# Design review of a minibinder for dephospho-CoA kinase

The target was dephospho-CoA kinase from Actinomycetota.

Target sequence: MSRRPLVIGLTGAIGVGKSSVLAAFALRGYPVLSADAVVHDLYLRASVRDQLVAQFGADVLGADGEVDRPALARRCFGDGEALAWLEGFLHPLVFDQFAAWVEQCTTTANPPALVVYESPLLFEAGQTDRFDRVLVVTAPETTRRSRLEERGQLERAADREARLWSTERREAAADDLLDNAGTHEQLQEAVDGYIARYAER

Starting binder: MSTAEEVDEMLEFFADNPGGSDRSRLYAFFFLFSADEVAEVFFEQTGVPPDSGDGFADMVRDLYRRHLRRRRR

The predicted pose of the binder on its target:
């Protein structure tokens, strides 16, 4: 009996070590994909480059003929219509590539039990319904506080509470939490425990 | 032009056009800068060493708020 992979949406706040969690899933052979990698890949496609050149001119390409993101950014600066067009052009392409990636993982001879997609704007863009489970990476308050305090960035109590409420809202909206307790070994154990919950027999 | 200068120009554009939504600003950054680039600028301004991609929306919002505060001078 072959099942469709469980599609996990992964996100987390500043300082939680989300990239280490992604790496732990990948190390165990589970497919992972980040939204950042999707955008990078889209800019490598000739069809995308052609449309960007048609819209903005050839100077959005670098000397190597590839999309030059800084040049594209400069072309869009001060031009709200340019930014709106770019968002409208790329939004559906990012979704299509995510959907294609899930399909690719599903139609293999031995589909994985789960796949993990990291989305930095998961809650902000209202993307939770794309996933079977939303996994939020957490860290102990002292670990997060230490990372934020290193250069004197601990804010006033009111600002701290606002930041804390944002974290609490993400965690309350999550289907699952994964606590990155700070040691590499504890992280690996947490990922193993998560996998065992959903990929076990 | 450095990544920090490009980010600053984008933030200035948003400050000049405040009718845009928070989501639109986040997507502009998402499509035009890598997570590493945003994290680097955030670190330069705050001294907080972020994990690349960690808290992308929070970093962009914080950079924008910082820019608005500087601009009010």
């Amino acid at each position: 009996m072959s099942r469709r992979p469980l599609v996990i949406g992964l996100t987390g706040a500043i300082g939680v070590g989300k990239s280490s969690v992604l790496a732990a899933f990948a190390l165990r052979g589970y497919p992972v994909l980040s939204a950042d990698a999707v955008v990078h890949d889209l800019y490598l496609r000739a069809s995308v480059r052609d449309q960007l050149v048609a819209q903005f001119g050839a100077d959005v390409l670098g000397a190597d003929g590839e999309v030059d993101r800084p040049a594209l950014a400069r072309r869009c600066f001060g031009d709200g219509e340019a930014l709106a067009w770019l968002e409208g052009f790329l939004h559906p392409l990012v979704f299509d590539q995510f959907a294609a990636w899930v399909e690719q993982c599903t139609t293999t001879a031995n589909p994985p039990a789960l796949v993990v997609y990291e989305s930095p704007l998961l809650f902000e863009a209202g993307q939770t319904d794309r996933f079977d489970r939303v996994l939020v990476v957490t860290a102990p308050e002292t670990t997060r506080r230490s990372r934020l305090e290193e250069r004197g960035q601990l804010e006033r109590a009111a600002d701290r509470e606002a930041r804390l409420w944002s974290t609490e809202r993400r965690e309350a909206a999550a289907d699952d939490l994964l606590d990155n307790a700070g040691t590499h070994e504890q992280l690996q154990e947490a990922v193993d425990g998560y996998i065992a919950r959903y990929a076990e027999r | 032009m450095s990544t920090a200068e490009e980010v600053d120009e984008m933030l200035e554009f948003f400050a000049d056009n405040p009718g845009g939504s928070d989501r639109s600003r986040l997507y502009a950054f998402f499509f035009l800068f890598s997570a590493d680039e945003v994290a680097e600028v955030f670190f330069e301004q705050t001294g907080v060493p972020p994990d690349s991609g960690d808290g992308f929306a929070d970093m962009v919002r914080d950079l924008y708020r910082r820019h608005l505060r500087r601009r009010r001078r």

Every structure and binding outcome described here was computed, not measured.

## The hydrophobic contacts

Candidate 1 made the edit F31Y in binder helix 2, where Phe31 lay against target Val39, Glu87, Leu90 and Val94 and formed a backbone hydrogen bond with Tyr43. It ranked far worse than the starting design, which remained the running best. No reliable binding arrangement emerged, so the cost of the added hydroxyl went unexplained.

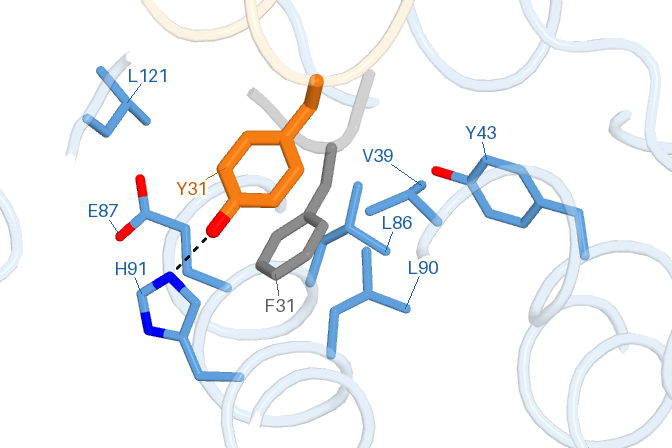
F31Y beside target Val39, Tyr43, Leu90 and His91, with the old side chain gray, the new one orange and target residues blue. These views use one predicted model apiece and draw its polar contacts as dashes; only those that persist from model to model count as bonds in the text.

Candidate 2 combined E9G, F42W and M59E. Binder Glu9 in helix 1 had rested on target Phe77, while target Ile14 met binder Phe42 in helix 3 and, faintly, Met59 in helix 4. The modelled interaction became much weaker, and the binder's placement was uncertain. Glycine could have loosened its helix, or added bulk and charge could have suited Ile14 poorly.

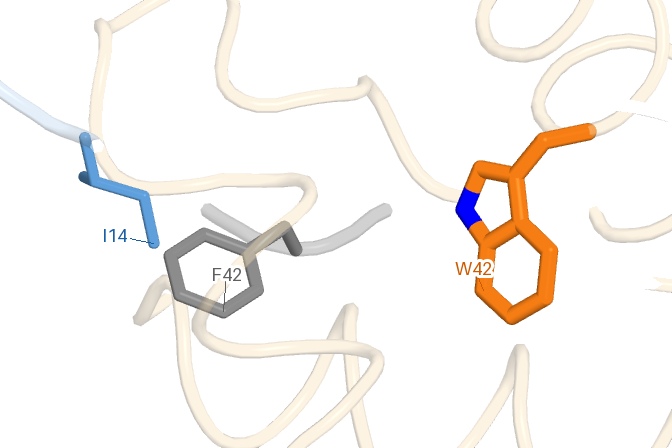
F42W near target Ile14, overlaid on the earlier pose.

Candidate 3 changed only the binder glutamate on target Phe77, with E9P. Predicted binding was far weaker, with no dependable complex. Proline lacks the amide hydrogen needed for helical hydrogen bonding and may have distorted helix 1.

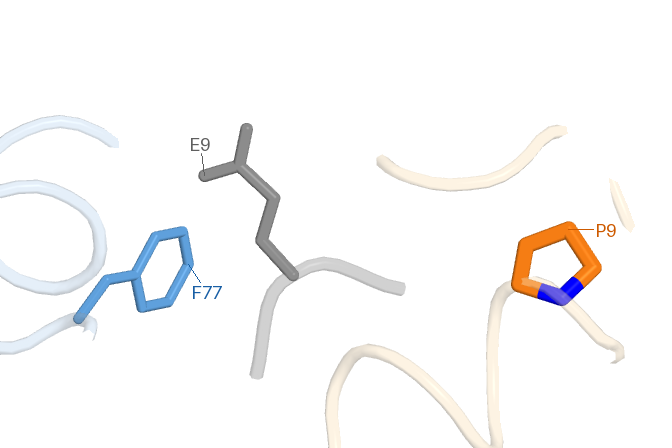
E9P beside target Phe77, superimposed on the earlier pose.

In candidate 4, F13T replaced a helix 1 ring lying on target Gly78 and Leu83, and G55W replaced a loop glycine that grazed target Gly12, Ala13, Ile14 and Lys18. The pair ranked much worse and could not be placed reliably. Lost aromatic packing and a crowded loop were both plausible causes.

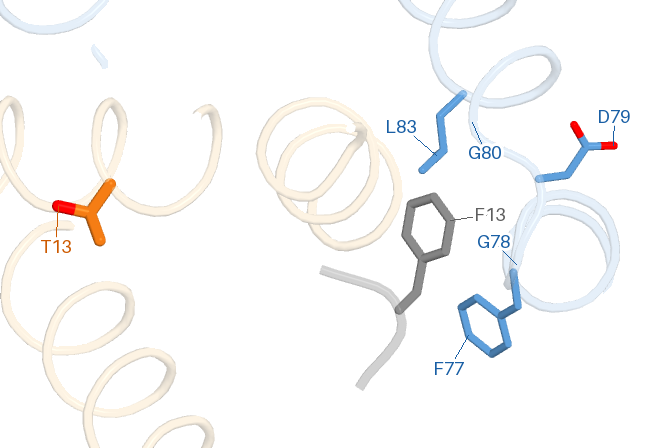
F13T near target Phe77, Gly78 and Leu83, laid onto the earlier pose.

Candidate 5 carried M10F, at a helix 1 methionine touching target Phe77 and Leu83. It was predicted to bind far more weakly, and its position was unresolved. Both side chains are hydrophobic, which suggested that a rigid ring fitted less well than a flexible chain.

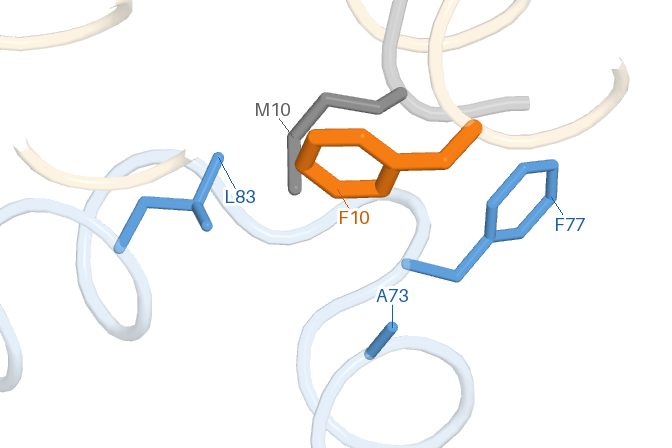
M10F among target Ala73, Phe77 and Leu83.

Candidate 6 brought together F31K, V48A and D58N. Binder Phe31 had filled the pocket around target Val39 and Leu90, and binder Val48 had reached from a loop to target Leu148. In helix 4, Asp58 had touched target Ile14 and formed a salt bridge with Arg170. The ranking was far worse, with no trustworthy arrangement. Burying lysine was probably costly, though reduced packing or the removed negative charge could also have mattered.

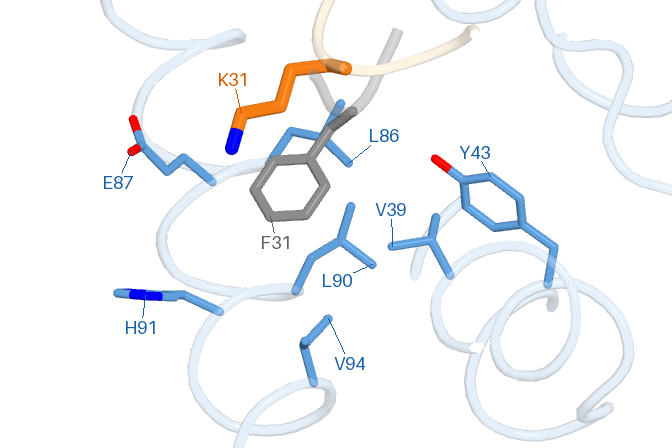
F31K with target Val39, Glu87, Leu90 and Val94.

Candidate 7 applied M59F to the helix 4 methionine that brushed target Ile14. The modelled interaction weakened sharply, leaving no reliable contacts to inspect. With so little target contact at stake, the ring may instead have disturbed the binder's own packing.

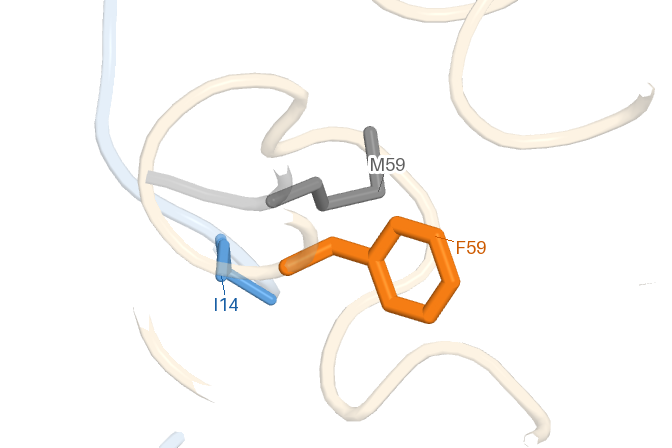
M59F near target Ile14, overlaid on the earlier pose.

Candidate 8 paired S24L and L32P in helix 2, where Ser24 had skimmed target Glu87 and Leu32 had nestled against target Leu72, Ala73 and Leu86. It ranked far worse, without a settled binding mode. Proline could have sacrificed that packing and strained the backbone, but its effect was not separated from that of S24L.

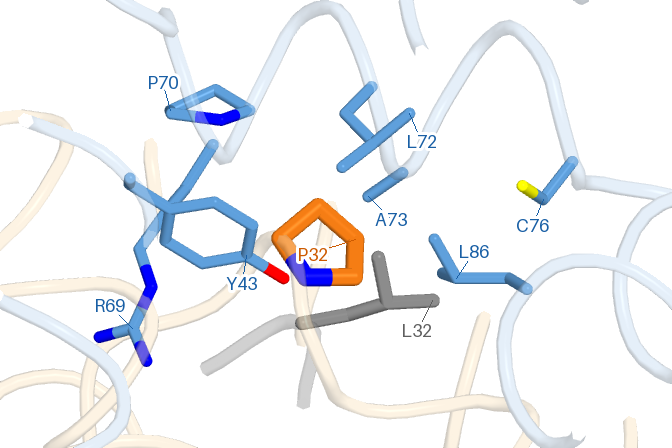
L32P facing target Leu72, Ala73 and Leu86, superimposed on the earlier pose.

Candidate 9 used F31D and L32V, altering the binder ring on target Val39 and Leu90 and the adjacent leucine on target Leu72, Ala73 and Leu86. Binding was predicted to be much weaker, and no convincing complex formed. A carboxylate in a largely nonpolar pocket and a shorter neighbour may both have contributed. The starting design was still the running best.

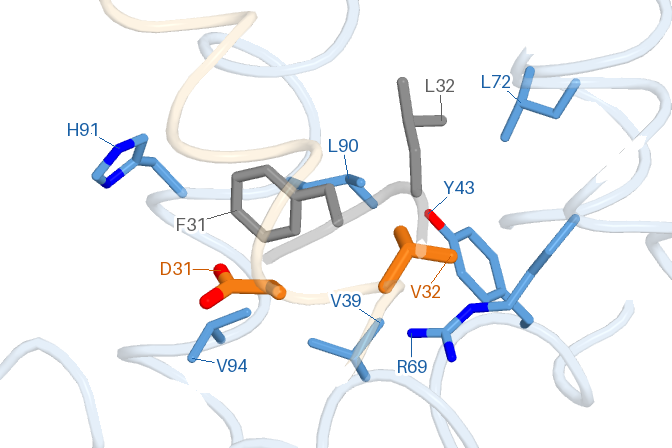
F31D and L32V near target Val39, Leu72 and Leu90, laid onto the earlier pose.

## The edges near target Arg163 and Arg74

Candidate 10 introduced D62Y in helix 4, where the aspartate had made only glancing contact with target Arg163. It ranked better and became the running best. The tyrosine had no consistent partner on the target, so the contacts did not explain the gain.

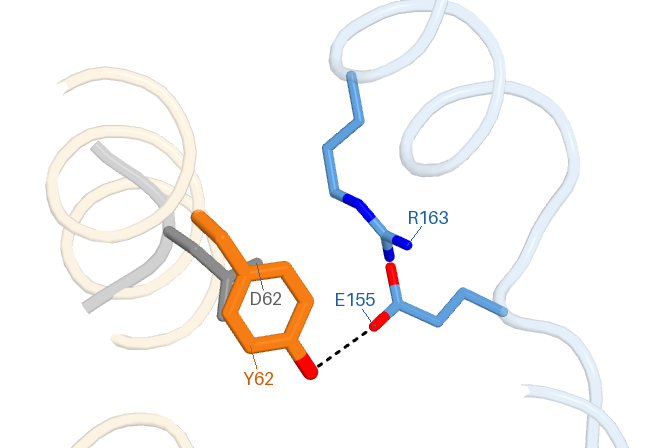
D62Y with target Glu155 and Arg163.

Candidate 11 added E6L in helix 1. Binder Glu6 had lain against target Pro70 and Phe77 and formed a salt bridge with Arg74. The ranking was essentially unchanged, and the running best stayed as it was. Leucine touched all three residues, so nonpolar contact may have offset the lost charge pair.

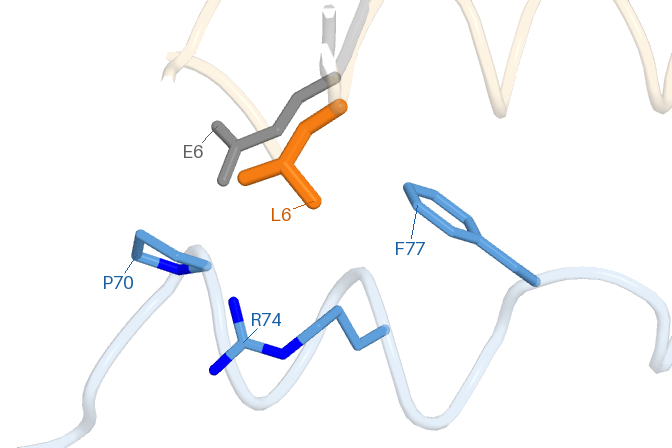
E6L against target Pro70, Arg74 and Phe77.

Candidate 12 combined E6L, again replacing the partner of target Arg74, with G20F at a loop glycine that had no lasting target contact. It was predicted to bind more tightly, and both edits were carried forward. Binder Leu6 met target Pro70 and Arg74, binder Phe20 settled on target Gly80, and binder Ala35 regained a backbone hydrogen bond to target Asp36. Because E6L alone had been neutral, the new ring was the likelier source of the gain, perhaps by covering the backbone that a target glycine leaves exposed.

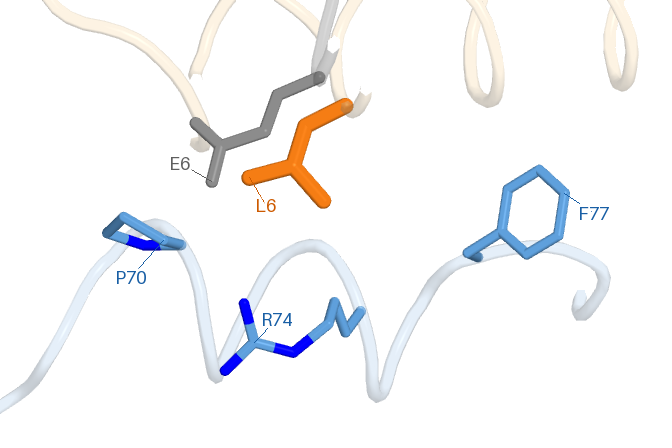
E6L beside target Pro70, Arg74 and Phe77.

## The surfaces around target His91 and Asp159

Candidate 13 made the edits F31Y, A35P and Y62R. In the running best, binder Phe31 sat among target Val39, Glu87, Leu90, His91 and Val94, with backbone hydrogen bonds to target Tyr43 and Arg69. Binder Ala35 held its bond to target Asp36, and binder Tyr62 now touched target Asp159. The modelled interaction became much stronger, making this the running best.

Binder Tyr31 kept most of the pocket contacts and hydrogen-bonded to target His91. Binder Pro35 rested on target Asp36 from the start of helix 3, a position where helices tolerate proline. Binder Arg62 formed salt bridges with target Glu155 and Asp159, despite the nearby positive charge of target Arg144. Elsewhere, binder Tyr27 switched its hydrogen bond from target His91 to Gln127, and binder Asp51 gained a backbone bond to target Arg147, while contacts with target Ile14 and Lys18 were lost. The new charge pairs plausibly helped, but no edit could be credited individually. F31Y alone had ranked far worse in candidate 1, so its effect either depended on context or was outweighed here.

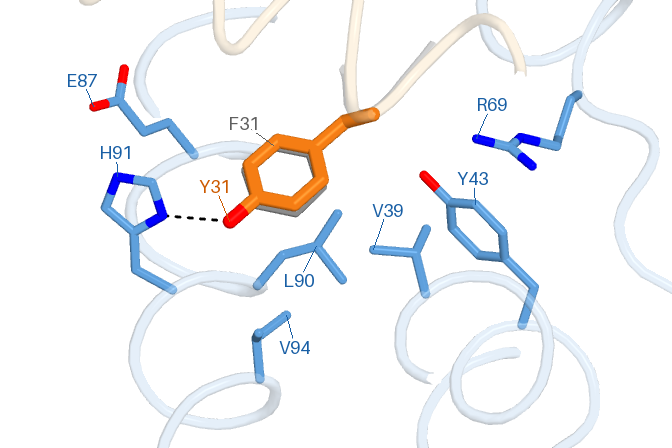
F31Y among target Val39, Tyr43, Arg69, Leu90 and His91.

## The loops and the patch around target Glu124

Candidate 14 carried G53L, D54W and A57I. In the loop before helix 4, binder Gly53 had grazed target Ala13 and Ala139, and binder Asp54 had paired with target Arg144. Within the helix, Ala57 had touched target Glu124. The candidate ranked far worse and lacked a credible placement. The larger side chains may have crowded this region, besides removing a salt bridge.

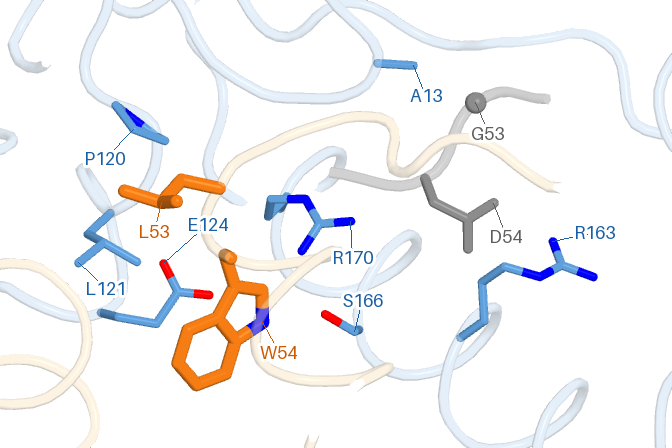
D54W and G53L near target Ala13, Glu124, Arg163 and Arg170, overlaid on the earlier pose.

Candidate 15 combined L6H, P50M and A57G. Binder Leu6 had contacted target Pro70, Arg74 and Phe77, the binder's loop residue Pro50 had brushed target Val16, and binder Ala57 had met target Glu124. Predicted binding weakened greatly. His6 kept the leucine's partners, but Met50 and Gly57 made only faint contacts. The binder shifted, gaining some contacts while losing packing on target Leu148 and salt bridges to target Arg144 and Glu124. Removing a proline and adding a glycine may have made the region too flexible.

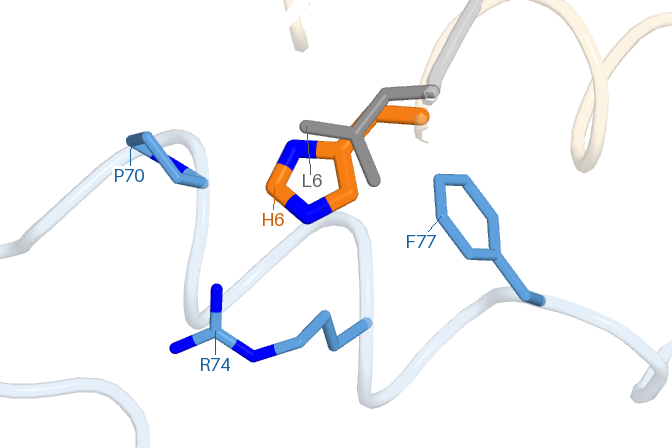
L6H against target Pro70, Arg74 and Phe77.

Candidate 16 applied L6M at that same helix 1 site, L26F at a helix 2 leucine on target Leu121 and Glu124, and R62L at the arginine bridging target Glu155 and Asp159. It ranked much worse. In a shifted pose, binder Met6 retained only target Arg74, Phe26 kept the leucine's partners, and binder Leu62 lay on target Arg151. Losing the arginine's salt bridges was a plausible cause, though not an isolated one, and links to target Leu148 and Arg144 also disappeared.

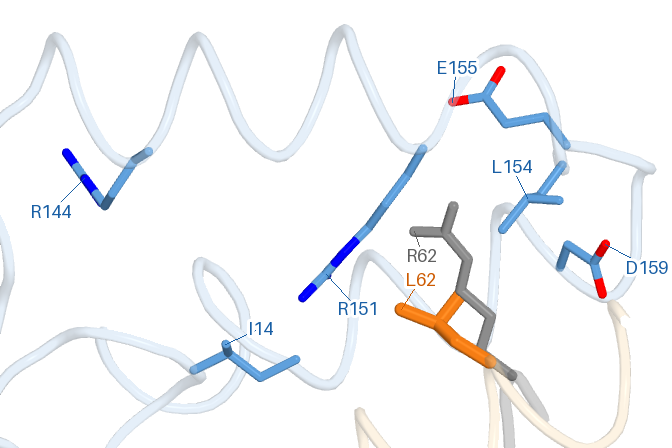
R62L with target Arg144, Arg151, Glu155 and Asp159.

Candidate 17 made the single edit G53N, at the loop glycine lightly touching target Ala13 and Ala139. The modelled interaction got weaker. Asparagine only skimmed target Ala13, Ile14 and Gly15, while the binder lost packing on target Leu148 and Glu124 and its backbone bond to target Arg147. Glycine may have allowed a loop shape that supported those contacts.

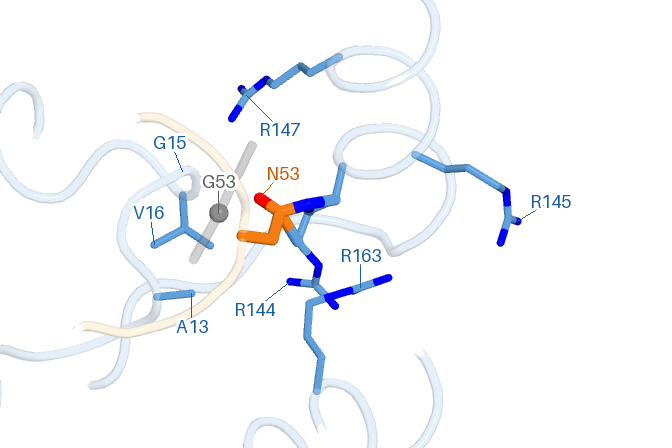
G53N near target Ala13, Gly15, Arg144 and Arg147.

Candidate 18 placed S34V between helices 2 and 3, where serine had marginal contact with target Asp36 and Arg69. It was predicted to bind far more weakly, with no well-defined complex. Those slight contacts did not account for the loss, but serine often caps the start of a helix, which valine's side chain cannot do.

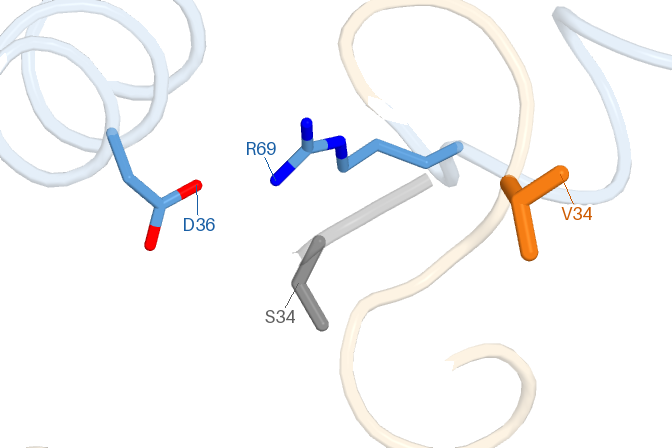
S34V beside target Asp36 and Arg69, superimposed on the earlier pose.

## The interface as a whole

Candidate 13 was the best overall and ranked far better than the starting design. It carried E6L, G20F, F31Y, A35P and D62R, and its interface was predicted with confidence.

Final binder: MSTAELVDEMLEFFADNPGFSDRSRLYAFFYLFSPDEVAEVFFEQTGVPPDSGDGFADMVRRLYRRHLRRRRR

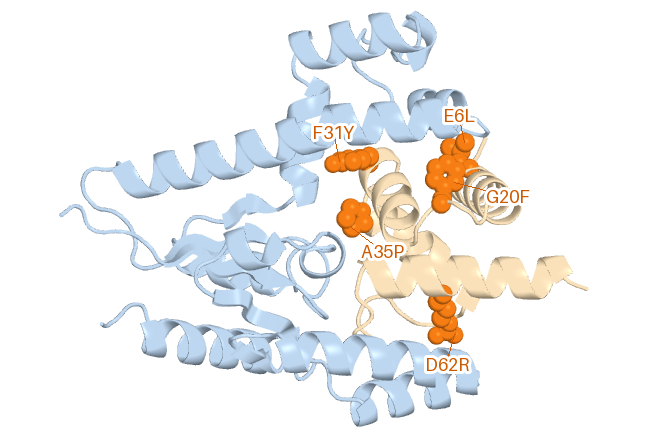
The final complex, with the target pale blue, the binder pale orange and side chains that differ from the start as orange spheres.

The predictions favored an aromatic and aliphatic core on helix 2. Binder Leu26, Tyr27 and Phe30 gathered around target Leu121, a ring at binder position 31 filled the pocket by target Val39 and His91, and binder Leu32 covered target Leu72 and Leu86. Binder Glu9, Met10, Phe13 and Phe20 extended the packing along target Phe77 to Leu83, while binder position 6 accepted glutamate or leucine.

Around that core, the favored design offered complementary charges. Binder Asp51, Asp54 and Asp58 faced target Arg147, Arg144 and Arg170, respectively, while binder Arg61 met target Glu124 and binder Arg62 met target Glu155 and Asp159.

The predictions also favored keeping binder Ser34 and Gly53 despite their sparse contacts, and avoiding proline at position 9 and phenylalanine at 10 or 59. Tyrosine at 31 ranked well only alongside other edits. Charge at 31, replacement of Leu32 and added bulk at 53 to 55 also looked unfavorable, although that evidence came from combined edits.